Designing a minibinder against a DUF465 protein

The target is a small DUF465 domain-containing protein from Rhodobacterales.

Target sequence: MTDLNHELAVEFPDQVEKMEALKASDESFAKLFDAYHEINAKVIAAETLEHPTDHFHEEDLKKQRANLKDEIYKRLAG

The site lies mainly along one helix and the loop after it, where small and hydrophobic side chains sit among charged ones. We begin with an 89-residue helical minibinder that meets this surface chiefly through its helices 2 and 4.

Starting design: MSEEEKRKLAEEILKYHEKRLEEMKAEGASPEAIYNAKFVHTFLSYALELAPERLSSRKAKKIKKAIDEYFETGDREKFFESMKKIINQ

In silico complex, binder last:
């Protein structure tokens, strides 16, 4: 079984409890968490369907995902 | 099939997934299950946006069956594979 928390839990394995706590208590963090998973779903759809998508569009989605991951990391470190 | 008819099919499919999502919430599904179903909804919405020309009434019925399977099993990887097969037929 695959879920969205598994992917972020792989990225930040020693911070899963803090991530869950922040998601429950901090609305801005919950929005970052939701935005990350929304972007990730779009990247997976583009990769899965093998549609001839504009290369720059797919790369832009991947940049957005990376930026969101970095912001999530900052919130977990602070 | 016209572009408008394909757009209406996509909208119907998404509304079907949304109905199932509301049902799982009413049944007391966990926050993680609800999140996963929302992830699948976003995947589905974007997949239908990427390939509207590939949609047909026959494929829409198959997608709804795949949605039903997803809500019964929780297996989103199987759902992704099903969508790939249905859309690329």
């Amino acid at each position: 079984m695959t879920d969205l928390n598994h992917e972020l839990a792989v990225e930040f394995p020693d911070q899963v409890e803090k991530m869950e706590a922040l998601k429950a208590s901090d609305e801005s963090f919950a929005k970052l968490f939701d935005a990350y998973h929304e972007i990730n779903a779009k990247v997976i759809a583009a990769e899965t369907l093998e549609h001839p998508t504009d290369h720059f569009h797919e790369e832009d989605l991947k940049k957005q995902r990376a930026n969101l991951k970095d912001e999530i990391y900052k919130r977990l470190a602070g | 099939m016209s572009e408008e008819e394909k757009r209406k099919l996509a909208e119907e499919i998404l509304k079907y997934h949304e109905k199932r999502l509301e049902e799982m919430k009413a049944e007391g599904a966990s926050p993680e299950a609800i999140y996963n179903a929302k992830f699948v909804h976003t995947f589905l919405s974007y997949a239908l946006e990427l390939a509207p020309e590939r949609l047909s009434s026959r494929k829409a019925k198959k997608i709804k069956k795949a949605i039903d399977e997803y809500f019964e099993t929780g297996d989103r990887e199987k759902f992704f594979e099903s969508m790939k097969k249905i859309i690329n037929q």

Every structure and effect here is computed from a model of the complex, not measured. Each candidate is made from the running best and compared with it.

1. We replace Phe43 with Leu, Leu50 with Arg, Arg76 with Ile and Met83 with Asn, and predicted binding is greatly reduced. In helix 2, Phe43 had covered target Ile44, Ala45 and Thr48, while helix 4's Arg76 paired with target Glu7. The model finds no reliable placement for this candidate, and we cannot single out a cause.

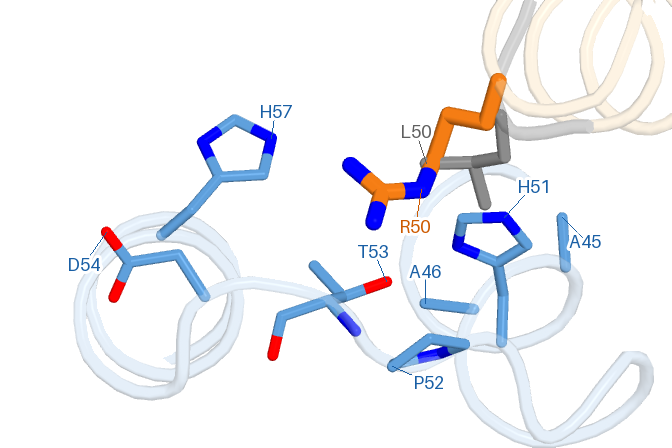
Leu50 to Arg, overlaid on the earlier pose near target Ala46, Asp54 and His57, with the old side chain gray, the new one orange and target residues blue. These views use one predicted model apiece and draw its polar contacts as dashes; only those that persist from model to model count as bonds in the text.

2. Ala47 to Leu, in helix 2, is predicted to strengthen binding. Alanine reached only target Leu49; leucine also meets Ala45 and Thr48, probably filling spare room against this largely nonpolar patch. Binder Arg54 and Asn88 also gain hydrogen bonds to the target's backbone. This becomes the running best.

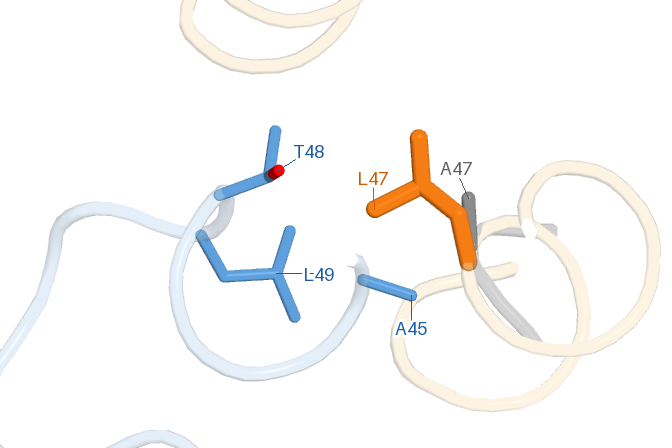
Ala47 to Leu beside target Ala45, Thr48 and Leu49.

3. Pro31 to Ile, Tyr46 to Gly, Leu50 to Ile and Arg54 to Leu together weaken predicted binding sharply. No dependable pose emerges. Glycine removes a ring that lay against target Lys42, Ala45 and Leu61, and tends to destabilize helices, so it is one plausible contributor.

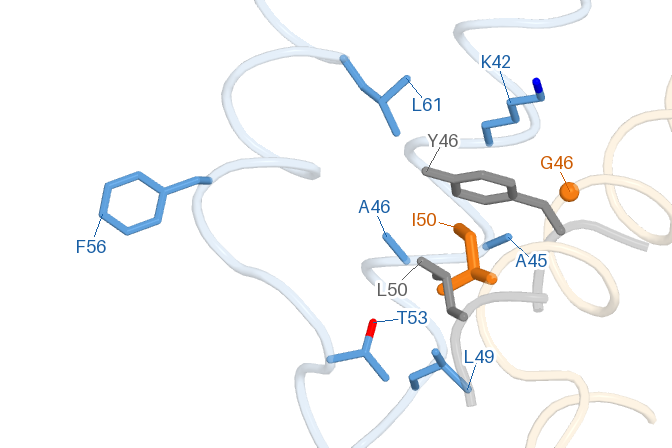
Leu50 to Ile and Tyr46 to Gly near target Lys42, Ala45, Leu49 and Leu61.

4. With Phe39 to Thr, in helix 2, predicted binding is improved. The ring had rested on target Glu7, Asn40, Ala41 and Ile44, whereas threonine only grazes His37 and Ala41. The contacts do not explain the gain, though a bulky ring may fit poorly here. Thr39 joins the running best.

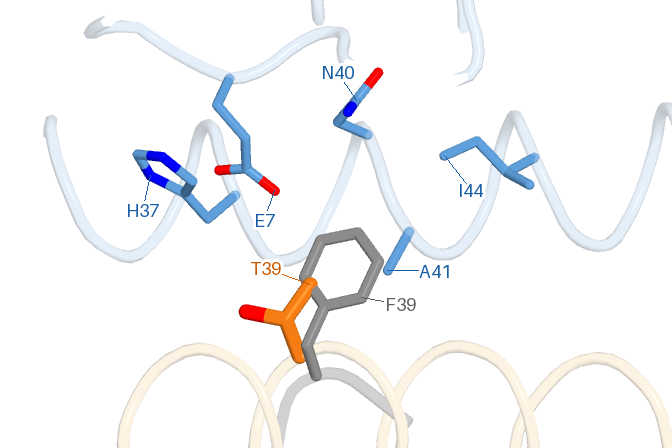
Phe39 to Thr among target Glu7, His37, Asn40, Ala41 and Ile44.

5. Next come Tyr35 to Asp, Thr39 to Val, Arg76 to Glu and Ile87 to Thr, and predicted binding falls steeply. Binder residue 35 leaves target Phe33, Asp34 and His37. In helix 4, Glu76 gives up the salt bridge to target Glu7 and sits near Asp3, where like charges would repel. Either change could contribute.

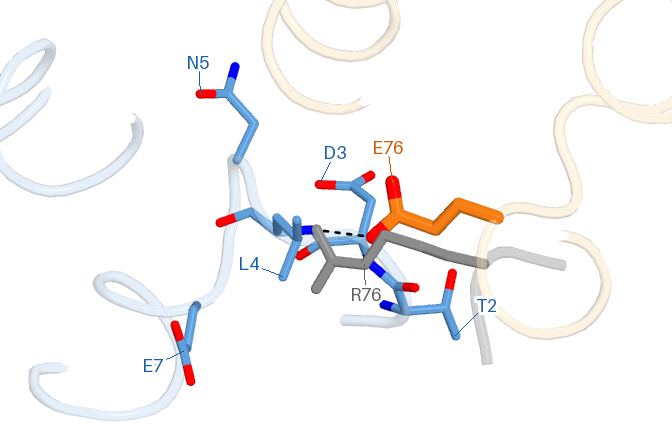
Arg76 to Glu near target Asp3, Leu4 and Glu7.

6. Tyr46 to Phe, Leu47 to Phe, Arg54 to Asp and Phe80 to Met are predicted to weaken binding greatly. The model cannot settle on a pose. In the binder's loop, Arg54 had hydrogen-bonded to the backbone of target Glu50, and an aspartate might be unwelcome near that acid, but nothing isolates it.

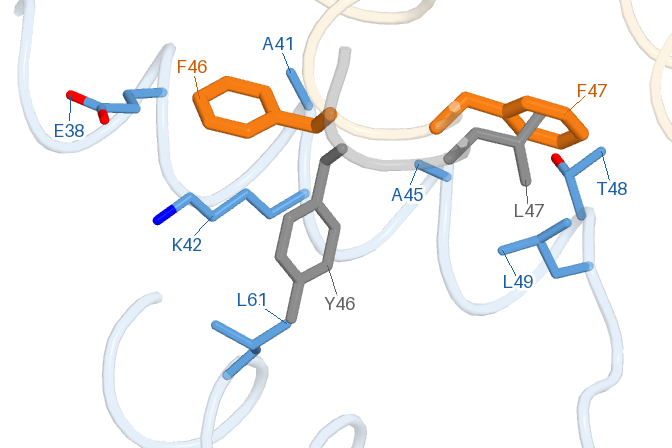
Tyr46 to Phe and Leu47 to Phe near target Lys42, Ala45, Thr48 and Leu49.

7. For Leu21 to Met, Thr42 to Trp, Lys64 to Met and Phe80 to Tyr, predicted binding is improved. In helix 2, residue 42 moves from target Glu38, Ala41 and Lys42 to lay its broad ring against Asp34, His37 and Glu38, and binder Lys38 gains a salt bridge to Asp34. In helix 4, Tyr80 keeps target Ile44 and adds Thr2 and Leu4. The methionines, in helices 1 and 3, make no lasting target contact. The aromatics seem the likelier contributors, but the credit belongs to the set, and all four enter the running best.

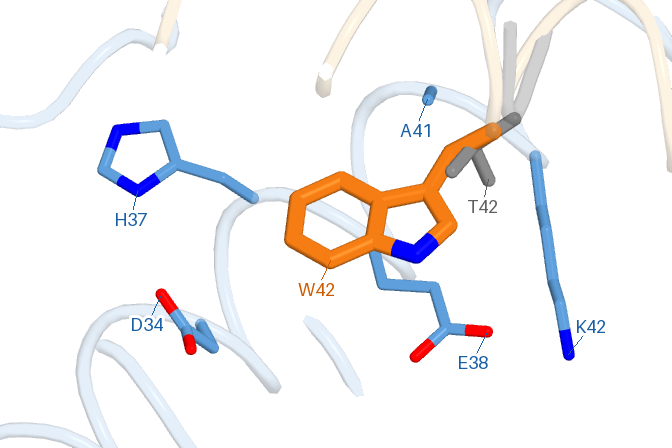
Thr42 to Trp near target Asp34, His37, Glu38, Ala41 and Lys42.

8. Tyr35 to Arg, in helix 2, greatly reduces predicted binding. Tyrosine lay against target Phe33 and His37 and hydrogen-bonded to Asp34. Arginine loses all this and puts its positive charge near target Lys23. Since the earlier combination with aspartate here also fared poorly, the lost ring may matter more than the sign of the charge.

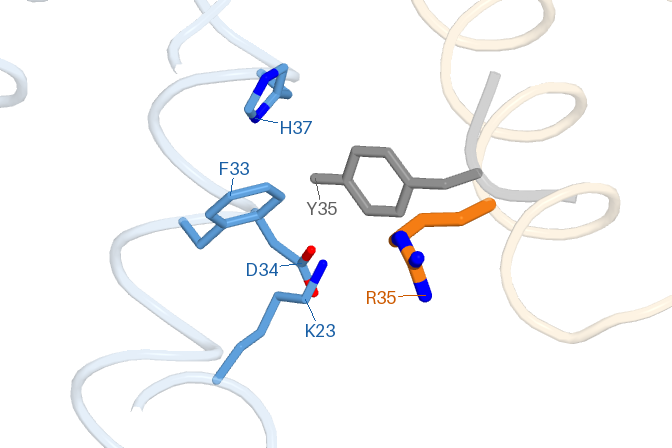
Tyr35 to Arg near target Lys23, Phe33, Asp34 and His37.

9. When Leu47 becomes Glu, predicted binding drops sharply. Glutamate keeps target Leu49 but loses Ala45 and Thr48, and binder Leu50 and Ala51 slip off Leu49. A charged group probably pays heavily for shedding water against this patch.

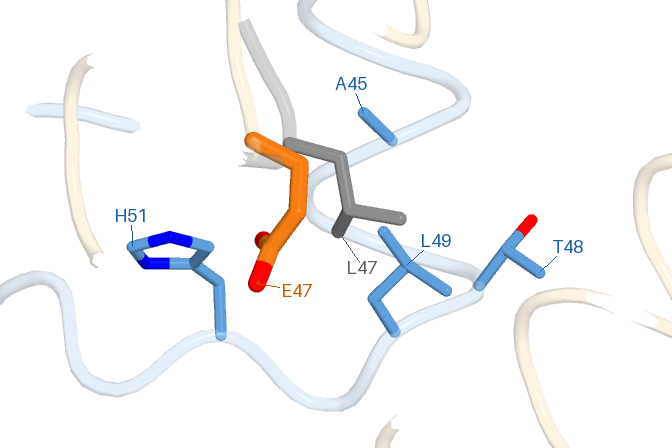
Leu47 to Glu near target Ala45, Thr48, Leu49 and His51.

10. Tyr46 to Leu, in helix 2, is predicted to weaken binding severely. Leucine still touches target Lys42 and Ala45, but loses Leu61 and the hydrogen bond to His57. The binder's hydrogen bonds to the backbone of target Glu50 also disappear. Tyrosine's reach and hydroxyl may both help seat the binder.

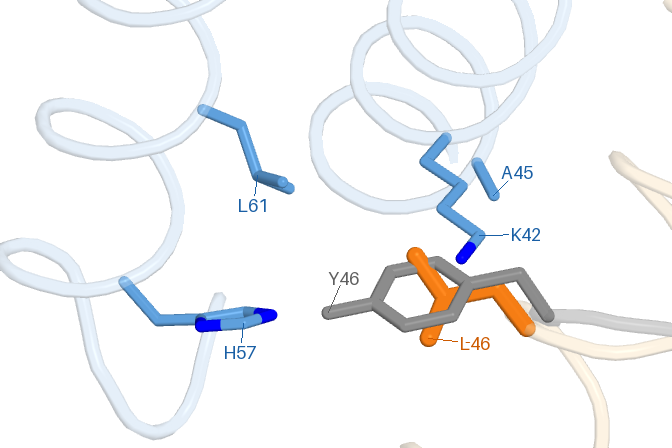
Tyr46 to Leu near target Lys42, Ala45, His57 and Leu61.

11. Ile87 to Phe, in helix 4, leaves predicted binding essentially unchanged. Both side chains rest on target Leu49, so the ring finds no new partner, while binder Phe43 loses target Thr48. We keep isoleucine.

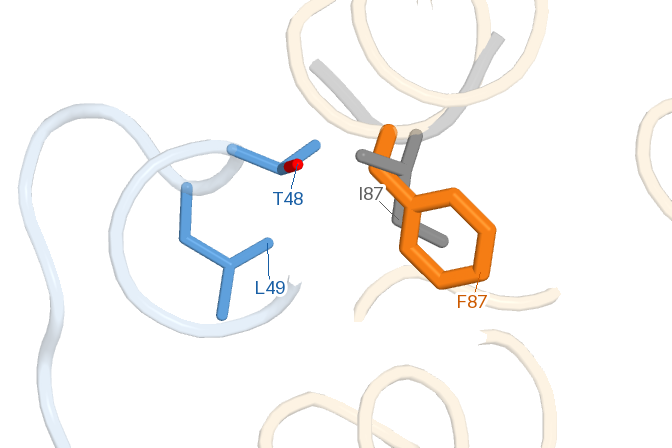
Ile87 to Phe beside target Thr48 and Leu49.

12. With Leu50 to Arg alone, in helix 2, predicted binding is about the same. Packing against target Ala46 and Leu49 gives way to a salt bridge with Asp54 and contact with His57, apparently an even trade. This suggests that the arginine alone does not account for the first candidate's outcome, although the background differs. Leucine stays.

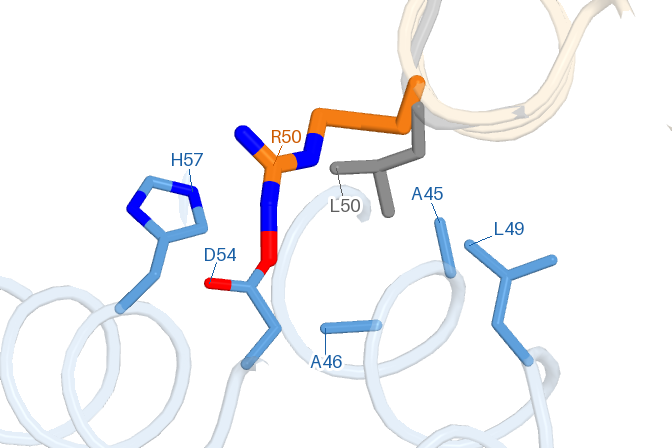
Leu50 to Arg near target Ala46, Leu49, Asp54 and His57.

13. Ile87 to Val makes little difference to predicted binding. The smaller side chain still reaches target Leu49. Taken with phenylalanine, this suggests that the position accepts hydrophobic residues of varied size. The running best stands.

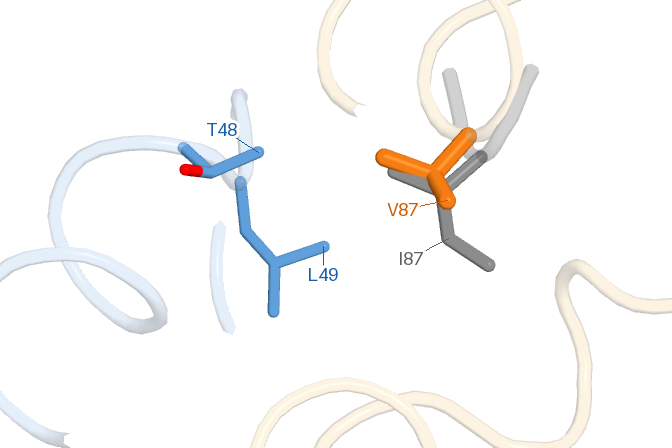
Ile87 to Val beside target Thr48 and Leu49.

14. We combine Trp42 to Lys, Phe43 to Tyr, Leu47 to Phe and Glu77 to Ile, and predicted binding is much weaker. Lys42 of the binder forms a salt bridge with target Glu38, and Tyr43 hydrogen-bonds to Thr48. However, binder position 42 loses target Asp34 and His37, Phe47 loses Thr48, and binder Lys38 loses its salt bridge. The new polar contacts apparently cannot offset these losses.

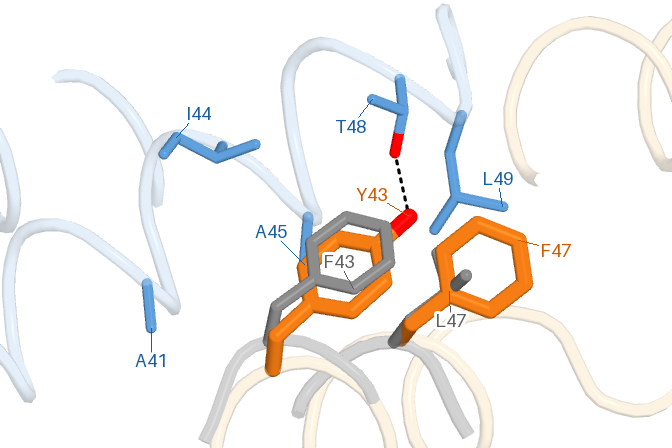
Phe43 to Tyr and Leu47 to Phe near target Ile44, Ala45, Thr48 and Leu49.

15. After Leu50 to Val, predicted binding holds roughly steady. Valine loses target Ala46 and only brushes Leu49, and neighboring contacts thin out. As with arginine, leucine's packing here appears dispensable, but we retain it.

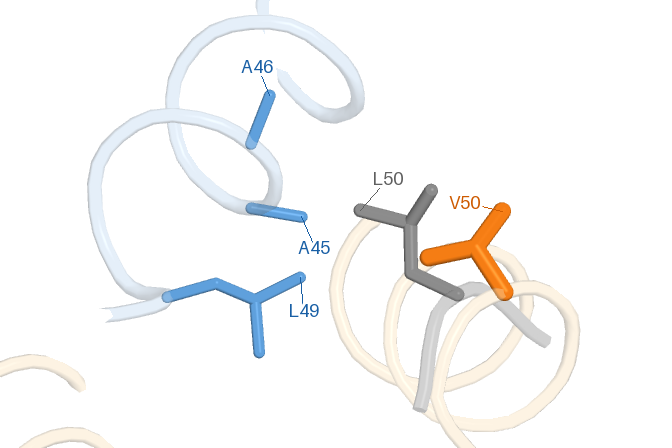
Leu50 to Val near target Ala45, Ala46 and Leu49.

16. Tyr35 to Lys, Leu47 to Phe, Arg54 to Tyr and Lys84 to Gln bring a large reduction in predicted binding. No convincing placement is found. Losing the binder's Tyr35 is a reasonable suspect, given the result with arginine there, but the other replacements may share the responsibility.

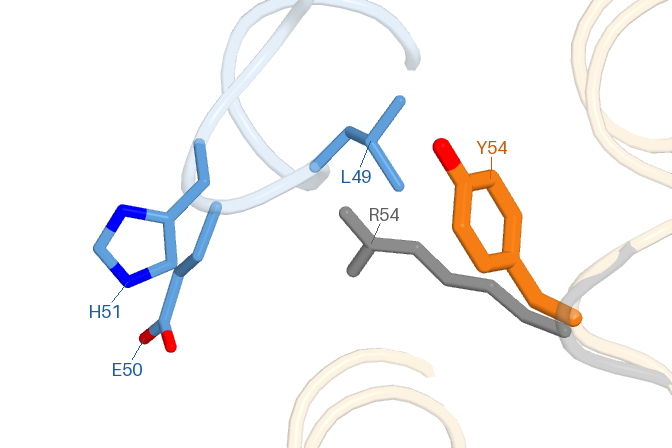
Arg54 to Tyr, overlaid on the earlier pose near target Leu49, Glu50 and His51.

17. Phe43 to Met, Tyr46 to Ile, Glu77 to Lys and Ile87 to Val are predicted to weaken binding substantially. Met43 keeps the ring's partners and adds target Ala41, but Ile46 loses target His57 and Leu61. That echoes leucine at this position and is the likeliest explanation, especially as Val87 was tolerated alone.

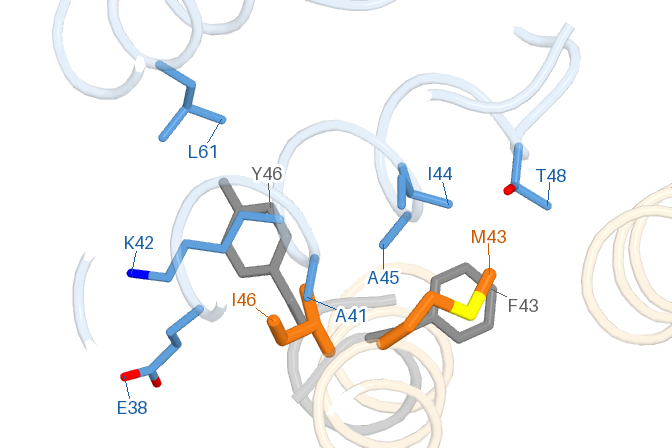
Phe43 to Met and Tyr46 to Ile near target Ala41, Lys42, Ile44, Ala45 and Leu61.

The best design overall is candidate 7, carrying Leu21 to Met, Phe39 to Thr, Thr42 to Trp, Ala47 to Leu, Lys64 to Met and Phe80 to Tyr. Its interface is modelled with confidence, and its predicted binding is far stronger than at the start.

Final design: MSEEEKRKLAEEILKYHEKRMEEMKAEGASPEAIYNAKTVHWFLSYLLELAPERLSSRKAKKIMKAIDEYFETGDREKFYESMKKIINQ

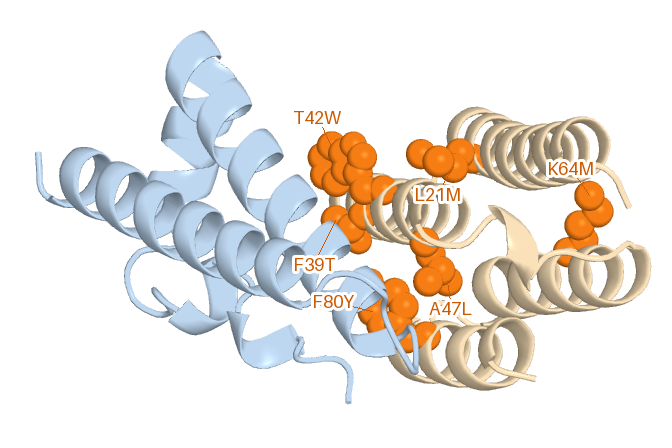
The final complex, with the target pale blue, the binder pale orange and side chains that differ from the start as orange spheres.

So what does this target want? The predictions favor a binder helix with tyrosine at 35 against target Phe33, Asp34 and His37, tyrosine at 46 reaching His57 and Leu61, and leucine at 47 covering Ala45, Thr48 and Leu49. At binder position 39, threonine is preferred to phenylalanine. Trp42 and Tyr80 are favored as part of a set. Binder Phe43, Arg54 and Arg76 supply packing, a backbone hydrogen bond and a salt bridge respectively, though none was tested alone.

Binder positions 50 and 87 are more forgiving: leucine, valine or arginine serves at the first, and isoleucine, valine or phenylalanine at the second. The predictions argue against a charge in place of the binder's Tyr35 or Leu47, and against a shorter aliphatic side chain in place of its Tyr46.